# Substitutions in a minibinder against plant Pin1

The target is Pin1 from a flowering plant (Pentapetalae), an enzyme that interconverts the cis and trans forms of peptide bonds preceding proline. The site considered here spans a partly hydrophobic surface, a short helical stretch and several polar loops, one of them rich in basic residues.

Target sequence: MASRDQVKASHILIKHQGSRRKASWKDPEGKIILTTTREAAVEQLKSIREDIVSGKANFEEVATRVSDCSSAKRGGDLGSFGRGQMQKPFEEATYALKVGDISDIVDTDSGVHIIKRTA

Starting sequence of the 93-residue binder: DSDEEIRRIARKFRPLFRRLLREGADNDRAMNRFIEAILNSEDGRKFGKRFLSDQFGYTLSDISEGKLAYIFFNKISNKELVEKMAEFLKLYQ

Computed backbone of the complex, before any changes:
């Protein structure tokens, strides 16, 4: 029986010039991040979202290749979390999703995300 | 994971933390290198989970590897990490 207040999610993060930490596992020097505008990151992520929603791409496969979060090594999987544990916009977007749904673009201090709620 | 096991692992991470301090918490490359060192080994993940439990109140059973990565890279600020890691390493001297 699932916890009343717990959710489970995966995400894809794209960092940009405005991100709090301008480096990632796949861009440790920030060479791409430092030259990526927020708008370009949003447009890239919108294109990714459309490909996933239309069935042209698989969320977890894209996350592994593209995401600037180390959860990319696990297809973007974050496991279960409750309120107060994640960044607020991320938390709110996740709780608003039906299980199986993918969010619109979510903006946090880390960058821009799409979120797939898995439980 | 026993306190003695975490103390053993802390000996590995204490020099890495000192290097981070020398390079500066504002150095994103240095911070990412330190966090990656924690996340990329089984011992490091045990250490990281205990650090989060002790300093931030997370329950160890609630910390998956993906959640561990998210918290370290996205939720904790550089300043918070440095301050709390210094306190944590004192506990496991």
């Amino acid at each position: 029986m699932a916890s009343r207040d717990q959710v489970k999610a995966s995400h894809i993060l794209i960092k940009h010039q405005g991100s709090r930490r301008k480096a990632s596992w796949k861009d440790p020097e920030g060479k791409i991040i430092l030259t990526t505008t927020r708008e370009a990151a949003v447009e890239q992520l919108k294109s990714i979202r459309e490909d996933i929603v239309s069935g042209k791409a698989n969320f977890e496969e894209v996350a592994t290749r593209v995401s600037d979060c180390s959860s990319a090594k696990r297809g973007g999987d974050l496991g279960s979390f409750g309120r107060g544990q994640m960044q607020k916009p991320f938390e709110e977007a996740t709780y608003a999703l039906k299980v199986g749904d993918i969010s619109d673009i979510v903006d946090t201090d880390s960058g821009v995300h799409i979120i797939k709620r898995t439980a | 994971d026993s306190d003695e096991e975490i103390r053993r692992i802390a000996r590995k991470f204490r020099p890495l933390f000192r290097r981070l301090l020398r390079e500066g918490a504002d150095n994103d490359r240095a911070m990412n290198r330190f966090i990656e060192a924690i996340l990329n080994s089984e011992d490091g993940r045990k250490f990281g989970k205990r650090f989060l439990s002790d300093q931030f109140g997370y329950t160890l059973s609630d910390i998956s590897e993906g959640k561990l990565a998210y918290i370290f890279f996205n939720k904790i600020s550089n300043k918070e990490l440095v301050e709390k890691m210094a306190e944590f390493l004192k506990l496991y001297q």

Every structure and binding effect below comes from computed models of the complex, not from measurement. Each variant is made from the current lead, the best design up to that point, and compared with it. Substitutions are always in the binder.

1. What is the predicted binding consequence of M31->Q + S64->L, in helix 2 and a loop of a starting design too uncertainly docked to assign contacts? Binding is predicted to be reduced. The variant has no reliable placement either, so contacts cannot explain the result, and the two substitutions cannot be judged separately.

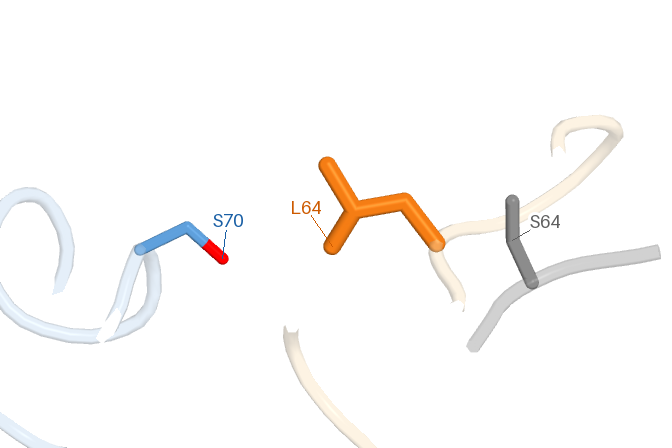
S64->L near target S70, with the old binder laid onto the new pose, the old side chain in gray, the new one in orange and the target residue in blue. Throughout, dashed lines are the polar contacts of just the one model drawn; the text follows the consensus of the predictions, so the two can differ.

2. If the current lead acquires Y70->F in helix 4, where its contacts are unknown, which way would binding move? Downward, the prediction says. Phenylalanine keeps the ring and drops only the hydroxyl, which suggests that this group is useful, although neither complex is defined well enough to show how.

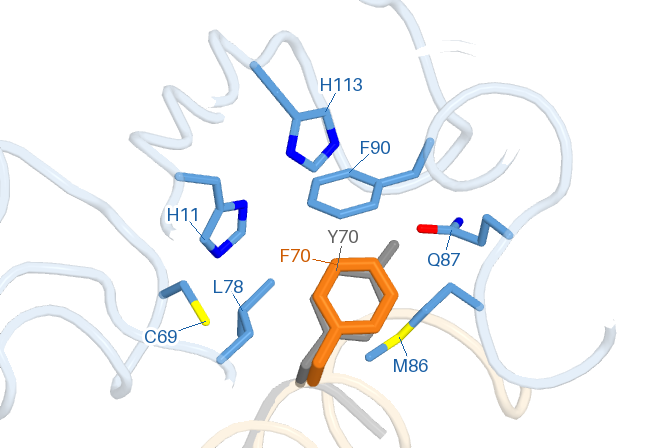
Y70->F among target H11, C69, L78, M86, Q87, F90 and H113.

3. What happens to affinity when K75->Q is introduced at another helix 4 position with no established partners? Predicted affinity falls. The side chain stays polar and loses its positive charge, but the docking remains uncertain and offers no structural reason.

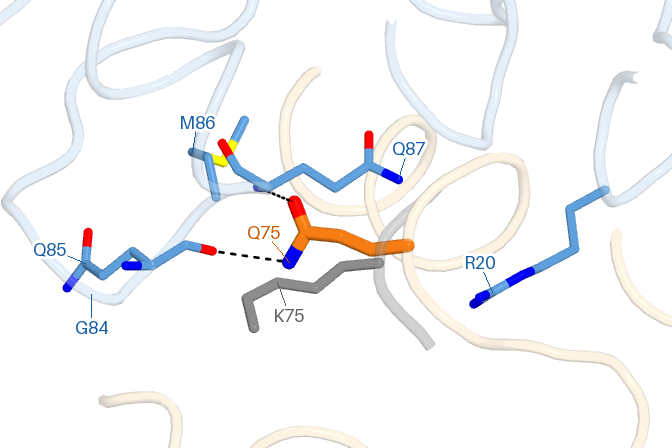
K75->Q beside target R20, G84, Q85, M86 and Q87.

4. How does S77->D, which replaces a loop serine of undetermined contacts, affect binding? Modelled binding is weaker. A small neutral side chain becomes an acid, and the binder still has no dependable position from which to interpret the loss.

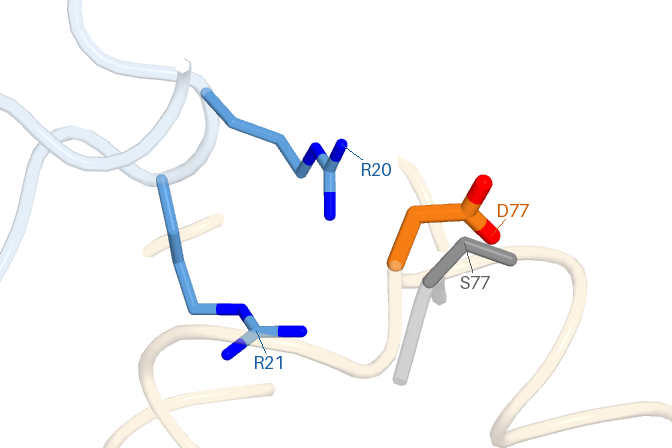
S77->D with target R20 and R21.

5. Suppose the current lead takes on E65->D + K67->R, both in helix 4 and neither with known partners: where would binding go? Most likely down. Both substitutions preserve charge while changing length or shape. The complex stays unresolved and neither can be blamed alone, so the starting design remains the current lead.

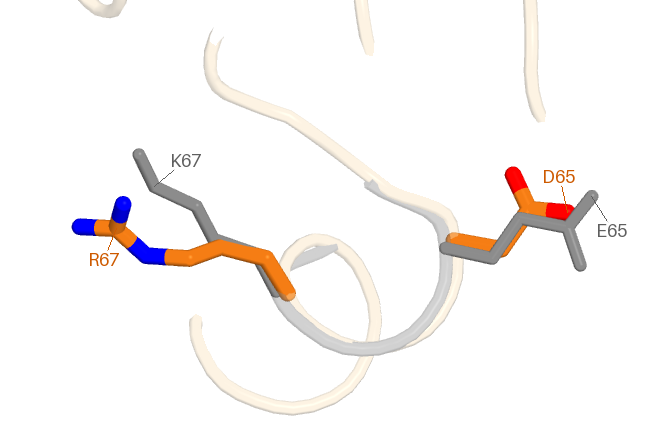
E65->D + K67->R, with the old binder laid onto the new pose and no target residue near enough to draw.

6. What becomes of affinity with E36->Q, at a helix 2 glutamate whose contacts cannot be assigned? Predicted affinity rises sharply, and this variant becomes the current lead. The binder now adopts a well-defined position, with its Q36 resting against target W25 and hydrogen bonding to target S70. Glutamine is about the size of glutamate, but it is neutral and can donate hydrogen bonds. It probably suits this spot because an amide costs less than a carboxylate to withdraw from water beside an aromatic ring.

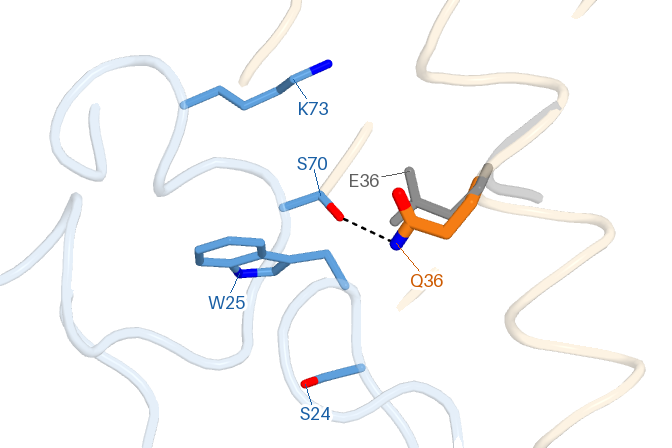
E36->Q with target S24, W25, S70 and K73.

7. What does Y58->T mean for binding, given that this loop tyrosine lies against target Q85 and hydrogen bonds to its backbone? Predicted binding is greatly reduced. The variant can no longer be placed reliably. Threonine also has a hydroxyl, but it is probably too short to reach the same backbone, and it lacks the ring's broad surface.

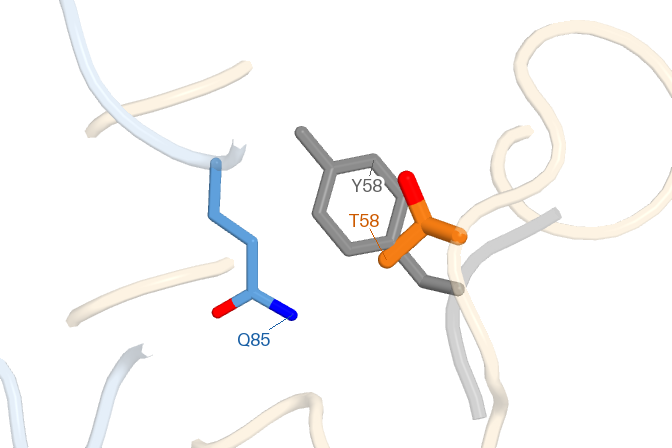
Y58->T next to target Q85.

8. Binder N40, in helix 2, only grazes target K73, while binder Y70 nestles among target H11, L78, M86, Q87 and F90 and hydrogen bonds to the backbone and side chain of Q87. Which way would N40->V + Y70->A move binding? Steeply downward, most likely. The defined docking is lost. Removing the ring from a largely hydrophobic pocket is the likelier cause, and it fits the earlier decline with Y70->F, although a contribution from N40->V cannot be excluded.

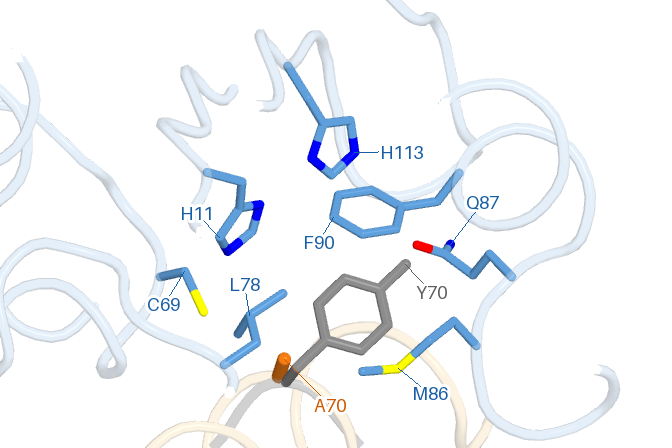
Y70->A, with the variant laid onto the earlier design's pose, among target H11, C69, L78, M86, Q87, F90 and H113.

9. Binder N74, in helix 4, touches and hydrogen bonds to target S110 while its backbone bonds to target R20 and Q87, and binder S77 just brushes target R21. What happens to affinity with N74->L + S77->Q? It is predicted to fall. L74 keeps the backbone bonds and meets target L13, C69 and S110, but loses the hydrogen bond to S110, while Q77 leans on target R20. Elsewhere, binder D28, M31 and N32 lose their packing against target K22, R21 and A23, respectively. The new contacts may come at the cost of helix 2's fit, though neither substitution is isolated.

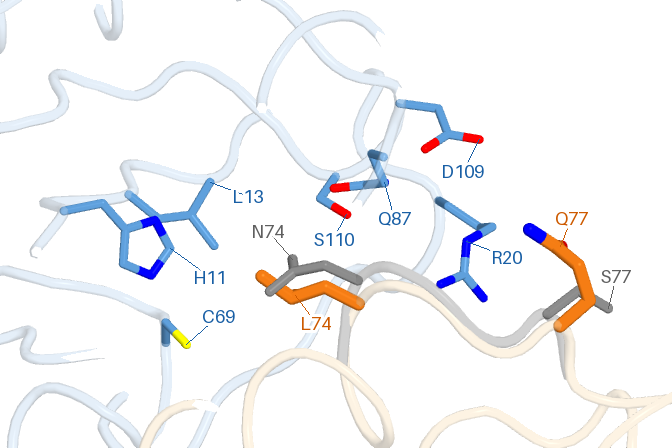
N74->L + S77->Q with target H11, L13, R20, C69, Q87, D109 and S110.

10. What is the consequence of G66->E, at a helix 4 glycine in faint contact with target S71, D77 and L78? Much weaker binding is predicted, and the complex loses its settled arrangement. Glycine probably lets the helix approach the target closely, leaving little room for a long, charged side chain. Sparse contacts need not mean free space.

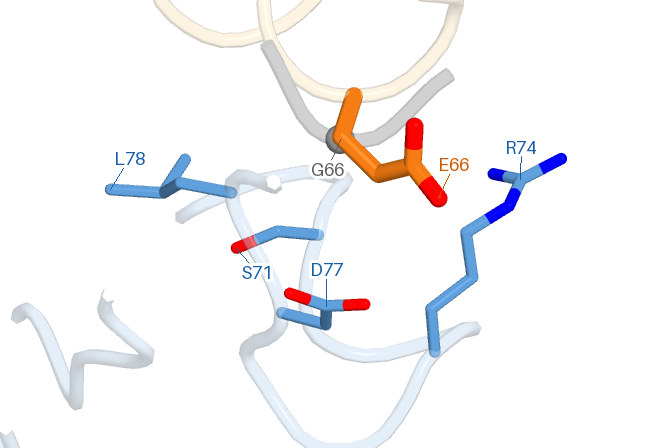
G66->E with target S71, R74, D77 and L78.

11. If the current lead acquires I71->F, at a helix 4 residue that only skims target Q85, which direction would binding take? Far downward, according to the prediction. No trustworthy docking remains. The isoleucine's slight contact does not explain so large a loss, though a bulkier ring might disturb the interface or the binder's own packing.

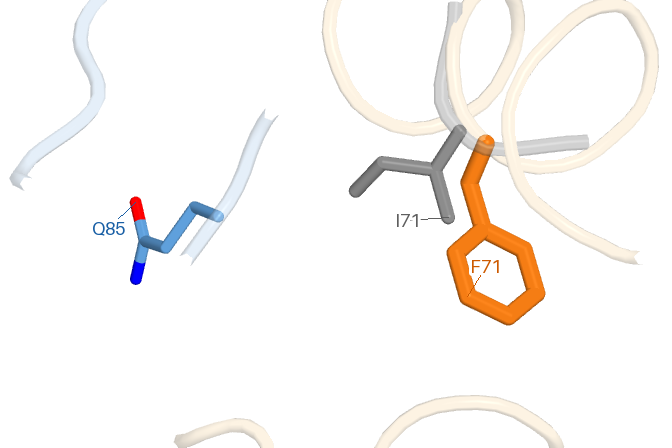
I71->F beside target Q85.

12. How does affinity respond to N78->Q, where the helix 5 asparagine hydrogen bonds to target R21? Computed affinity drops sharply, and the binder's position becomes uncertain. Glutamine carries the same amide one methylene farther out, so this position seems to depend on reach as well as on chemical group.

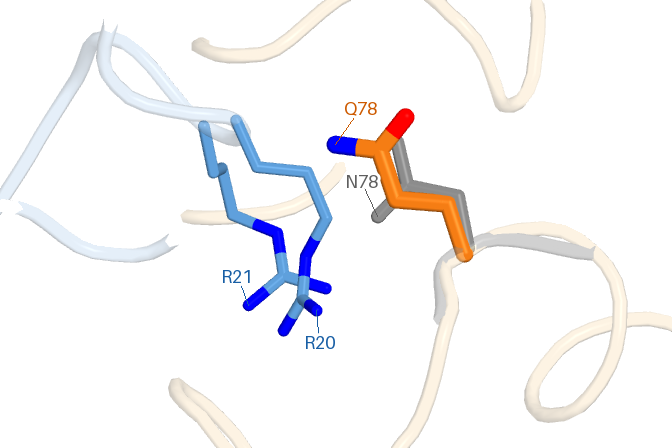
N78->Q near target R20 and R21, with the variant laid onto the earlier design's pose.

13. Binder D28, in helix 2, sits against target R21 and K22 and hydrogen bonds to the K22 backbone. What does D28->F do to binding? It greatly reduces predicted binding, leaving no clear docking. A small acid plausibly complements this basic loop, whereas phenylalanine adds bulk and supplies neither the charge nor a side-chain hydrogen bond.

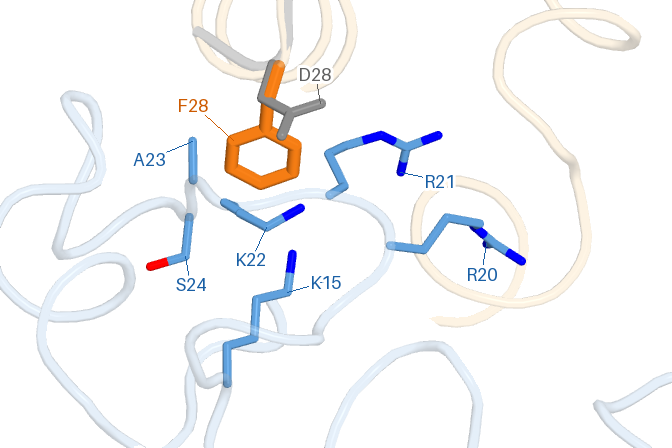
D28->F, with the variant laid onto the earlier design's pose, near target K15 and R20 through S24.

14. Where would binding go with I76->P, at a loop residue whose backbone hydrogen bonds to target R20 and R21? Most likely a long way down. The variant lacks a reliable placement. Proline has no backbone amide hydrogen and restricts the chain's angles, so it probably disrupts the geometry behind those bonds. Even a backbone contact can depend on the choice of side chain.

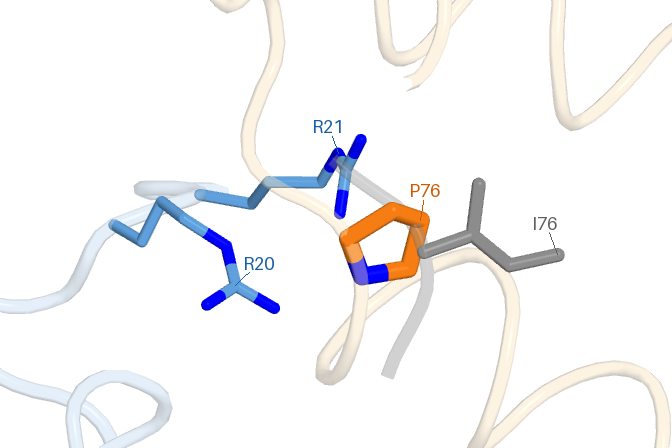
I76->P with target R20 and R21.

15. What happens to affinity when N74->E replaces the asparagine that bonds to target S110 by its side chain and to target R20 and Q87 by its backbone? Predicted affinity falls. E74 forms a salt bridge with target K15, touches target L13 and still bonds to R20 and S110, but the backbone bond to Q87 goes. Binder D28 also loses its packing on target K22, and binder N32 its contacts with target A23 and the S24 backbone. Both variants at position 74 thus loosen helix 2's contacts, suggesting that asparagine best lets the two helices engage together.

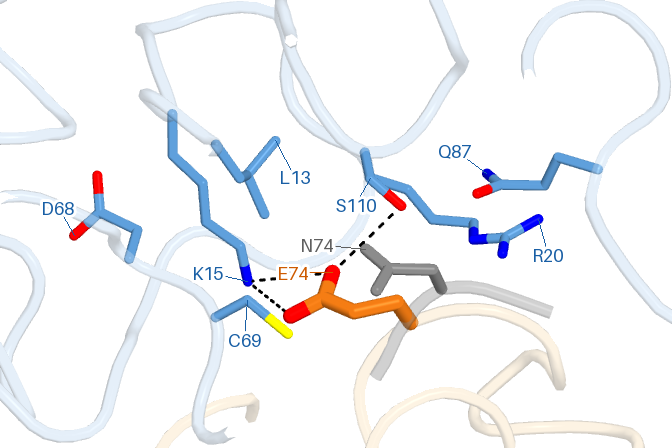
N74->E among target L13, K15, R20, D68, C69, Q87 and S110.

16. What is the binding consequence of E65->D alone, where the helix 4 glutamate lies against target R74 in a salt bridge? Binding is predicted to be enhanced, and the substitution joins Q36 in the current lead. D65 keeps both the packing and the salt bridge. The shorter acid may hold the pair more rigidly, but the contacts do not really explain the gain, especially as binder R45 now approaches the like-charged target R74. The earlier loss involving E65->D came with K67->R and without Q36, so it was a different test.

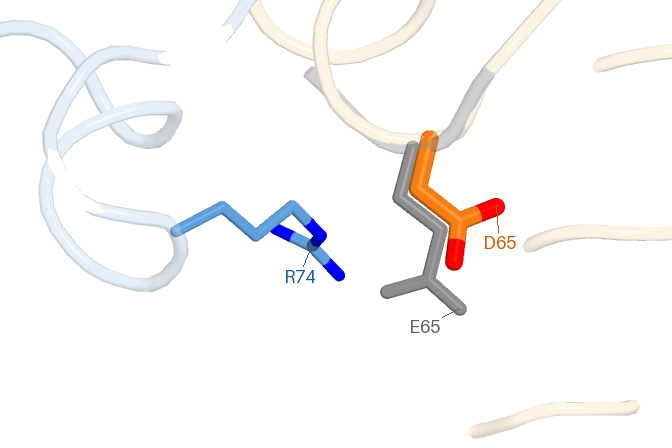
E65->D beside target R74.

17. Binder L39, in helix 2, scarcely reaches target S70, and binder F73, in helix 4, bonds through its backbone to target R21. Which way would L39->Y + F73->E move binding? Strongly upward in the prediction, and both substitutions pass into the current lead. Y39 lies against target S70 and K73. E73 keeps the backbone bond to R21, adds one to target R20, and touches S70 while hydrogen bonding to its side chain and backbone. Fuller packing and polar pairing around this serine probably account for the gain, but the credit belongs to the pair.

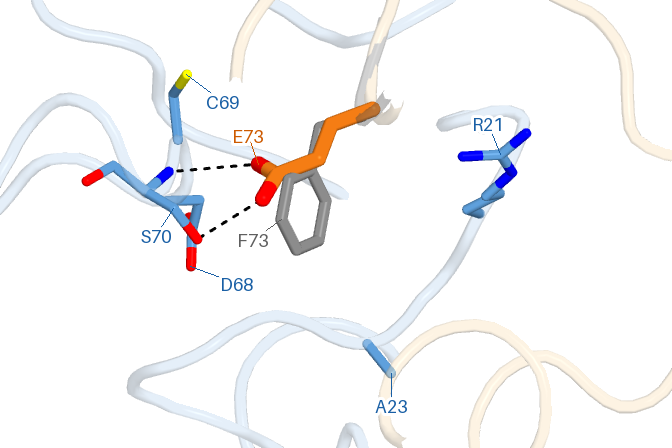
F73->E with target R21, A23, D68, C69 and S70.

18. What happens to affinity with F72->L, at a helix 4 residue whose backbone hydrogen bonds to target R21? Predicted affinity holds about steady, and the current lead keeps F72. L72 makes the same backbone bond, so leucine apparently preserves the local helix geometry on which that contact depends.

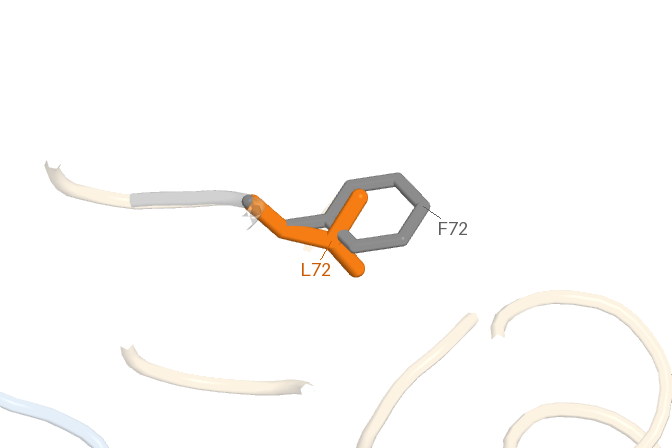
F72->L, with no target residue close enough to be drawn.

The best design overall carries E36->Q + L39->Y + E65->D + F73->E. Its interface is modelled with confidence, and its predicted binding is far better than that of the start.

Final sequence: DSDEEIRRIARKFRPLFRRLLREGADNDRAMNRFIQAIYNSEDGRKFGKRFLSDQFGYTLSDISDGKLAYIFENKISNKELVEKMAEFLKLYQ

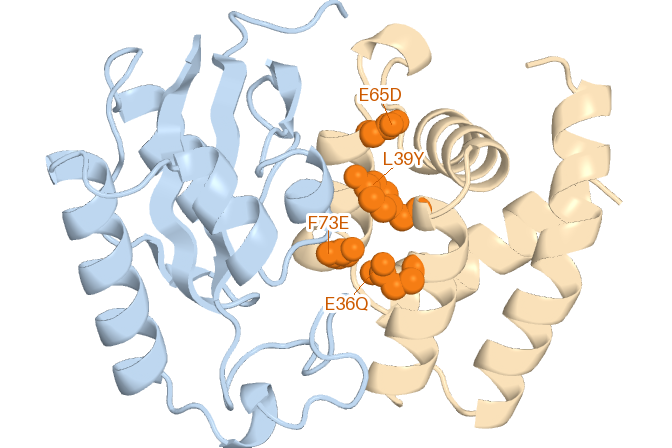
The whole final complex, with the target in pale blue, the binder in pale orange and the side chains that differ from the start as orange spheres.

The predictions favor a binder that engages Pin1 mainly through helices 2 and 4. On helix 4, they favor tyrosine at position 70, whose ring occupies the pocket formed by target H11, L78, M86 and F90 and whose hydroxyl bonds to target Q87. Around target S70, they favor neutral glutamine over glutamate at binder position 36, next to target W25, along with the pair Y39 and E73. Short acids are preferred opposite basic residues: binder D65 at target R74, and binder D28 at target R21 and K22. Binder N74 and N78 offer short amides to target S110 and R21, respectively, while binder Y58 provides the long reach to target Q85.

The predictions also favor keeping the binder backbone at positions 72, 73, 74 and 76 bonded to the target's R20 and R21 loop, with either phenylalanine or leucine acceptable at 72. They argue against proline at binder position 76, a long acid in place of G66, phenylalanine at 28 or 71, a longer amide at 78, and small replacements for Y58 or Y70. They likewise disfavor new contacts at position 74, even a salt bridge, when these come with lost contacts between helix 2 and the target's basic loop.